Interviewer: The target is a helix-turn-helix transcriptional regulator from Oceanospirillales: MNEPTNVQIINDNAGQPAFAVVPYSEWLKLSAHASDEALIPHEVVEIMVNKNVSLLSAWRRFKKLTQAEMGQRLNTTQAAVAQLEAVGNTPHEATLHRWANALNVSVDALRED

The starting minibinder has 67 residues: MPSLREILLEGKALADELGFSEDATVRPARPGDPAPEGVVTANEDEITLSFRIPNGDRLVIIRLIKR

Predicted complex (target, then binder):
Amino acid sequence: MNEPTNVQIINDNAGQPAFAVVPYSEWLKLSAHASDEALIPHEVVEIMVNKNVSLLSAWRRFKKLTQAEMGQRLNTTQAAVAQLEAVGNTPHEATLHRWANALNVSVDALRED
Amino acid sequence: MPSLREILLEGKALADELGFSEDATVRPARPGDPAPEGVVTANEDEITLSFRIPNGDRLVIIRLIKR
Repeated sequence: MNEPTNVQIINDNAGQPAFAVVPYSEWLKLSAHASDEALIPHEVVEIMVNKNVSLLSAWRRFKKLTQAEMGQRLNTTQAAVAQLEAVGNTPHEATLHRWANALNVSVDALRED
Repeated sequence: MPSLREILLEGKALADELGFSEDATVRPARPGDPAPEGVVTANEDEITLSFRIPNGDRLVIIRLIKR
């Protein structure tokens, strides 16, 4: 018998649902989704507002990376990282995608506008 | 249109003024979420500001929690 692609219900003797059987791959998606519902979590927001820095800077700090280490990931200099993440800077779309890849986050998590 | 940083800084300033803690997050908007004008809800312990930012269709949720 083929498993459904989503959820299988096991009822008790009274005919009421007792358990839901979820394929392991779907359970991994649900567990990751439930544990990471925010696009920008509170901790990143906290860094941004308490240190009054850009969203890019807040994410870098949250990931515990120095500007030099971020530069290494982006194949650029510390000075370039500092300039890109400066308050008031509006990075190009291509820059946001490079940062998203380097930080392993969605590009939408890096947009301030 | 203020930036996300400016919006969140204003929320922090309000929390500080009231002596409340701030807990703010951003998530993708869903059907039924508030319009850009936003919604304010409150109870004895908490004020919640929820509004949509148009670019990227995201919901900002700012909770001001009474200490």

Where do they meet?

Designer: The binder's first helix lies against target Val45, Met48, Val49 and Glu112. Its first strand pairs with target Leu39 and Ile40, and its Arg58 reaches the target's C-terminal end. All structures and binding effects here are computed, not measured.

Interviewer: What happens with Leu9 to Ile and Glu22 to Ile?

Designer: Helix residue Leu9 rests against target Val49, while strand residue Glu22 grazes target His42 and Val49. The pair is predicted to improve binding, and this design becomes the parent sequence. The binder shifts, with Ile22 meeting target Val45 and forming a backbone hydrogen bond to His42. Ile9 makes little contact. Better strand pairing may help, but neither change is isolated.

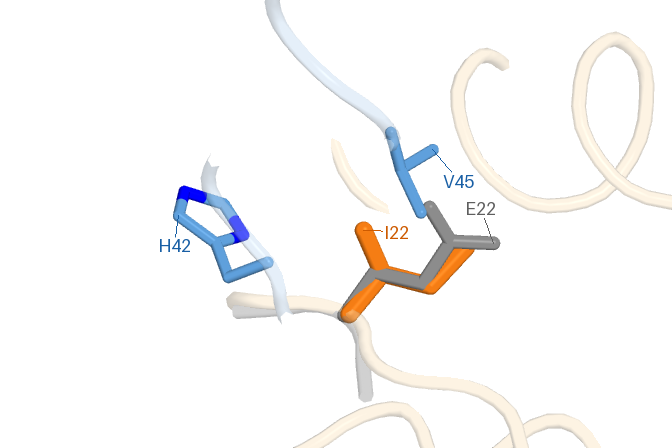
Glu22 to Ile, with the old side chain gray, the new orange, and target His42 and Val45 blue. Only one of the repeated predictions is pictured each time, with dashes for its possible hydrogen bonds; a bond that most other predictions lack is treated as absent in the text.

Interviewer: And Arg30 to His?

Designer: This loop arginine forms a salt bridge with target Asp36. Computed binding is about level, so the parent sequence stays. Histidine hydrogen-bonds to the same aspartate, perhaps an adequate substitute.

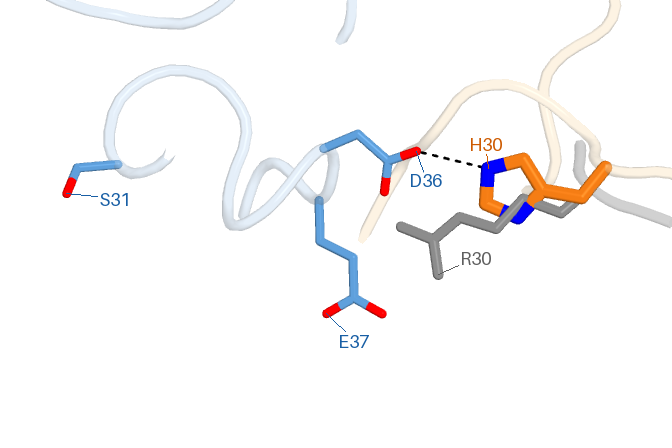
Arg30 to His, near target Asp36 and Glu37.

Interviewer: What about Arg58 to Ala?

Designer: From the fourth strand, Arg58 hydrogen-bonds to the backbone of target Arg111 and Asp113. Computed binding goes down, and the change is dropped. Alanine makes no lasting contact, probably because it is too short.

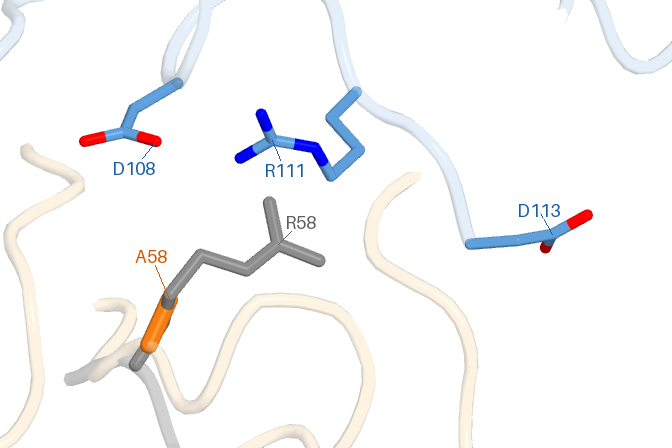
Arg58 to Ala, with target Asp108, Arg111 and Asp113.

Interviewer: Leu4 to Phe, together with Ala24 to Gly?

Designer: Helix residue Leu4 nestles among target Ile40, Leu55 and Glu112, and strand residue Ala24 pairs with the backbone of target Ile40. By the model, this design is far less likely to bind. The binder moves, Phe4 meets target Val45 and Met48 instead of Leu55, and Gly24 loses the pairing. The ring's bulk or glycine's flexibility could be responsible. Neither is kept.

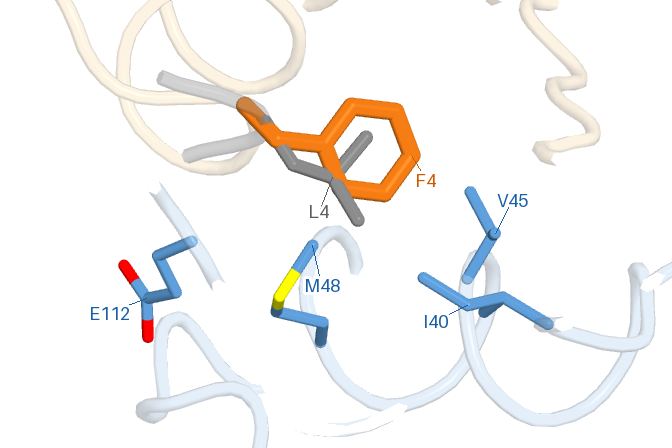
Leu4 to Phe, among target Ile40, Val45, Met48 and Glu112.

Interviewer: How does Ile53 to Thr fare?

Designer: Ile53, in the third strand, only brushes target Asp113. Predicted binding hardly moves, so isoleucine stays. Threonine's contact is equally faint, suggesting a peripheral position.

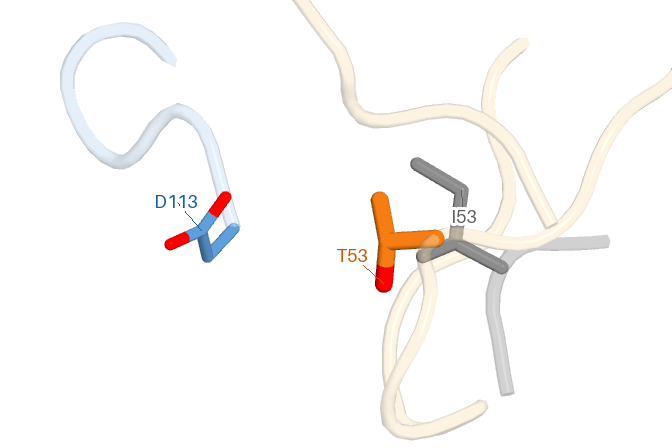
Ile53 to Thr, beside target Asp113.

Interviewer: And Arg5 to Gln with Pro28 to Leu?

Designer: Helix residue Arg5 lies against target Met48, hydrogen-bonds to Asn52 and Val53, and forms a salt bridge with Glu112. Pro28, in the first strand, touches target Asp36. Computed binding falls sharply, and both changes are discarded. In a shifted pose, Gln5 keeps those hydrogen bonds but lacks the salt bridge, while Leu28 merely skims target Leu39. Losing either the charge or proline's rigidity might matter.

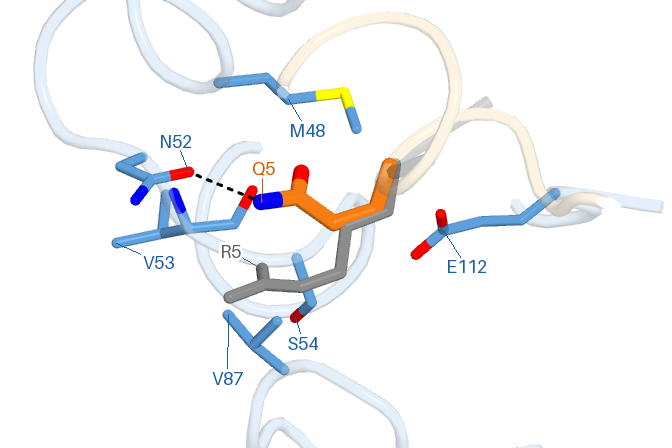
Arg5 to Gln, with target Met48, Asn52, Val53 and Glu112.

Interviewer: What about Arg30 to Glu plus Arg58 to Glu?

Designer: Arg30 pairs with target Asp36, and Arg58 bonds to the target's backbone beside the like-charged Arg111. Predicted binding is about the same, leaving the parent sequence in place. Glu30 has no stable partner, but Glu58 forms a salt bridge with target Arg111. That may replace the lost hydrogen bonds in a way alanine cannot.

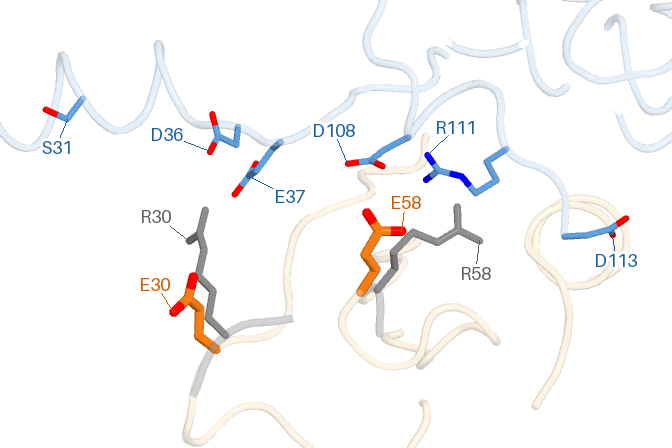
Arg30 to Glu and Arg58 to Glu, with target Asp36, Asp108 and Arg111.

Interviewer: Ser3 to Thr?

Designer: Ser3, just before the first helix, lightly touches target Glu112 and Asp113. Computed binding goes up, and Thr3 joins the parent sequence. It sits against target Asp113, while binder Arg5 gains a backbone hydrogen bond with target Glu112. The extra methyl group may help seat the start of the helix.

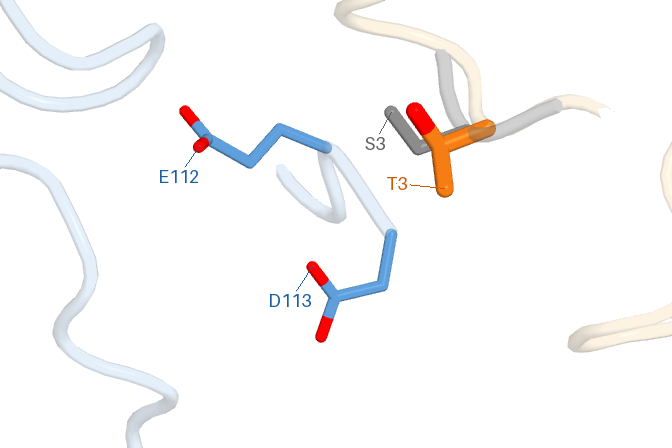
Ser3 to Thr, beside target Glu112 and Asp113.

Interviewer: What does Ala24 to Ser do?

Designer: Ala24 shares a backbone hydrogen bond with target Ile40. The change is predicted to impair binding greatly and is dropped. That bond disappears, the binder shifts, and Ser24 only grazes target His42 and Val45. Serine's hydroxyl may be poorly accommodated in this largely nonpolar spot. The glycine design loses the same bond, so the pairing may depend on how alanine's methyl group fits.

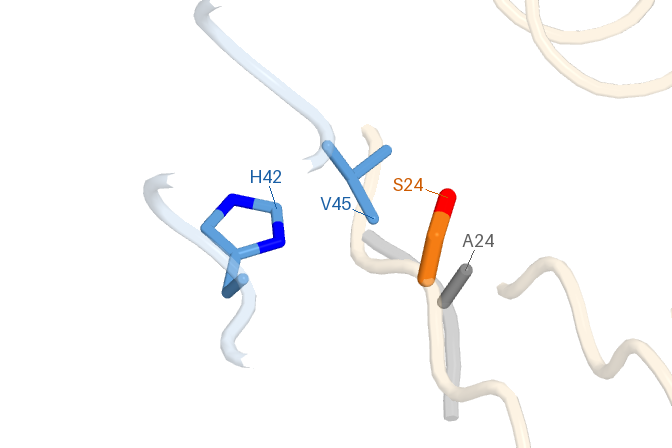
Ala24 to Ser, near target His42 and Val45.

Interviewer: And Asn55 to Lys?

Designer: Loop residue Asn55 leans against target Asp113. The model makes this design much less likely to bind, so asparagine stays. Lysine forms salt bridges with target Glu93 and Asp113 but approaches the positive Arg111. The pose shifts, parting binder Thr3 from target Asp113 and binder Leu4 from target Leu55. Those costs seem to outweigh the new bridges.

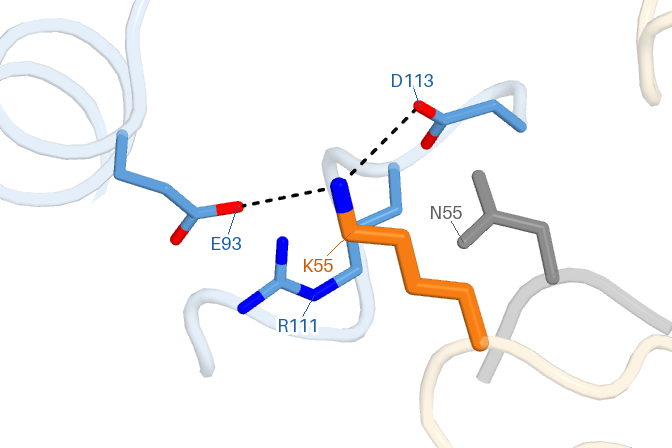
Asn55 to Lys, with target Glu93, Arg111 and Asp113.

Interviewer: How about Asp23 to Asn combined with Arg58 to Ala?

Designer: Strand residue Asp23 touches target Leu39 and Pro41, while Arg58 bonds to the backbone of target Asp108, Arg111 and Asp113. Computed binding declines, and neither change is kept. Asn23 retains both neighbours, whereas Ala58 loses its hold. Since that alanine alone is unfavorable in the earlier parent sequence, it is the likelier cause.

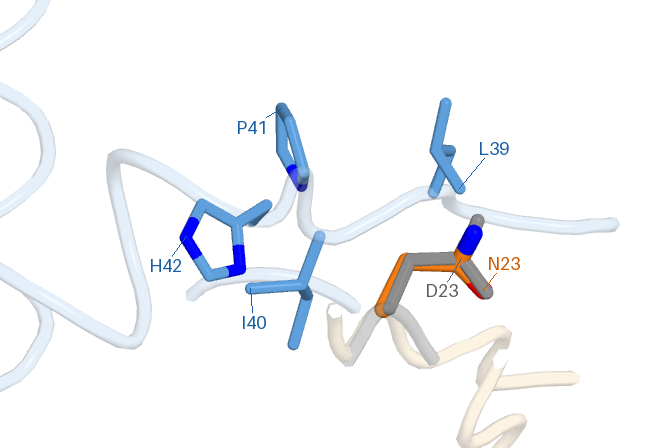
Asp23 to Asn, beside target Leu39 and Pro41.

Interviewer: Asp23 to Glu with Ile62 to Leu?

Designer: Asp23 again contacts target Leu39 and Pro41, and Ile62, in the fourth strand, has no consistent target contact. The prediction is essentially unchanged, as is the parent sequence. Glu23 still touches target Leu39 and Leu62 remains unengaged, so these conservative changes probably disturb little.

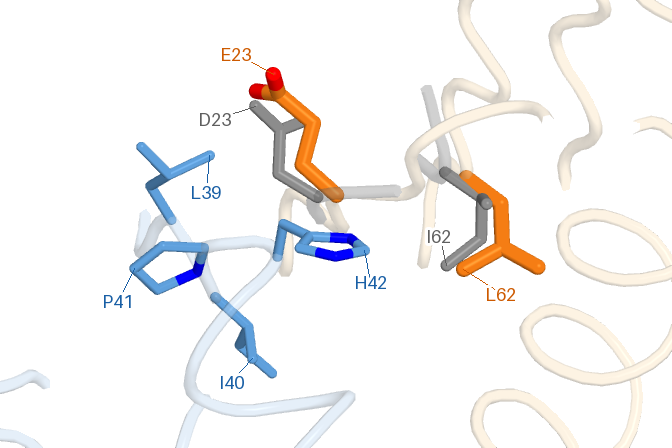
Asp23 to Glu and Ile62 to Leu, with target Leu39 and Pro41.

Interviewer: What about Thr41 to Lys?

Designer: Binder Thr41, in the second strand, has no regular partner on the target. Computed binding holds about steady, and threonine stays. Lysine finds no partner either, which probably explains why its charge adds nothing.

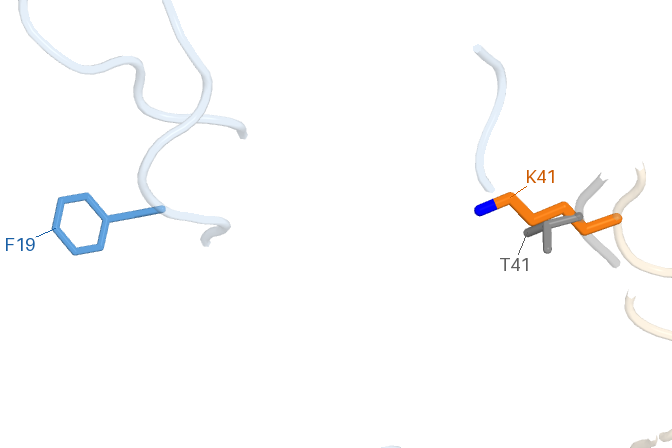
Thr41 to Lys, shown with target Phe19.

Interviewer: And Ile9 to Leu with Arg67 to Tyr?

Designer: Ile9 brushes target Met48 and Val49, and the binder's terminal Arg67 forms a salt bridge with target Glu46. Together the changes are predicted to impair binding severely, and both are discarded. Leu9 settles against target Val49, Tyr67 makes no lasting contact, and the binder shifts. The lost salt bridge or the restored leucine could be responsible, and this design cannot separate them.

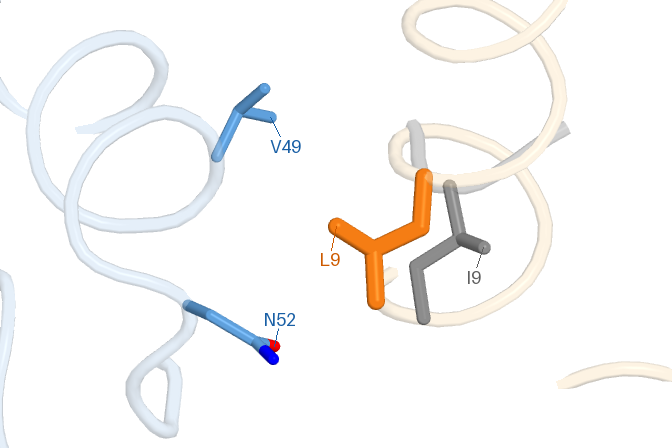
Ile9 to Leu, near target Val49 and Asn52.

Interviewer: How does Val26 to Ser fare?

Designer: Strand residue Val26 pairs with the backbone of target Ala38 and fits against Ile40 and Asp108. Computed binding goes down, so valine stays. Serine keeps the backbone bond but loses the other contacts, suggesting that the branched, nonpolar side chain contributes beyond strand pairing.

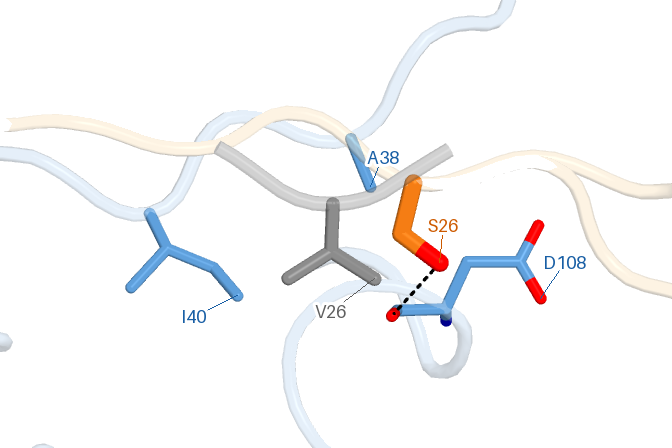
Val26 to Ser, with target Ala38, Ile40 and Asp108.

Interviewer: And Asp23 to Arg?

Designer: Asp23 lies beside target Leu39 and Pro41. By the model, this design is about as likely to bind, and the parent sequence stands. Arginine still touches target Leu39, so charge seems to matter little here.

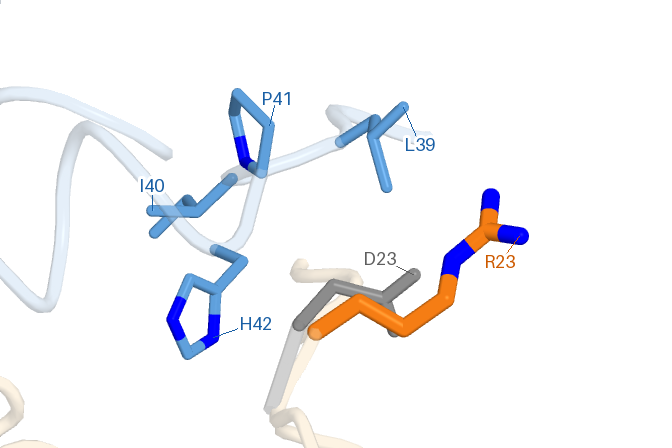
Asp23 to Arg, near target Leu39 and Pro41.

Interviewer: Which design is best overall?

Designer: The one carrying Ser3 to Thr, Leu9 to Ile and Glu22 to Ile: MPTLREILIEGKALADELGFSIDATVRPARPGDPAPEGVVTANEDEITLSFRIPNGDRLVIIRLIKR

It is predicted to bind far better than the starting design, and its interface is modelled with confidence.

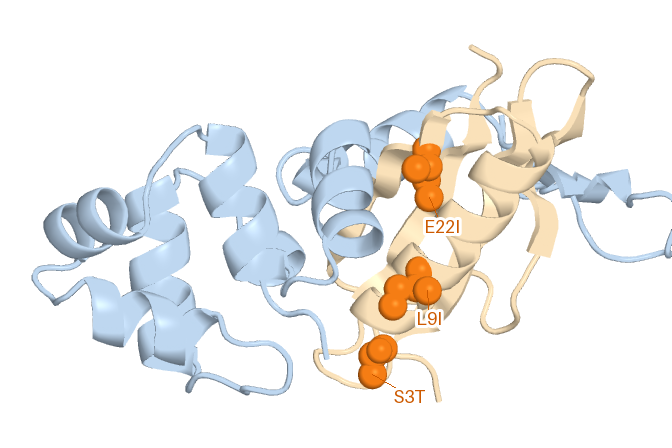
The final complex, with the target pale blue, the binder pale orange, and the changed side chains as orange spheres.

Interviewer: What does this target want from a binder?

Designer: The predictions favor a helix and a strand working together. At the helix, they favor Thr3 against target Asp113, and a design retaining aliphatic Leu4 against target Ile40 and Leu55 and positive Arg5 beside target Glu112. Along the strand, they favor backbone pairing with target Ala38, Ile40 and His42, supported by the binder's nonpolar Ile22, small Ala24 and branched Val26. Binder position 58 appears to need a long, polar side chain that reaches the target's C-terminal end, while Arg67 complements target Glu46. The evidence for binder Leu4, Arg5, Ile9, Ile22 and Arg67 comes only from paired changes.

Binder positions 23, 30, 41, 53 and 62 tolerate the changes tried. The predictions argue against serine at 24 or 26, alanine at 58, and lysine at 55, where new salt bridges come with a displaced binder.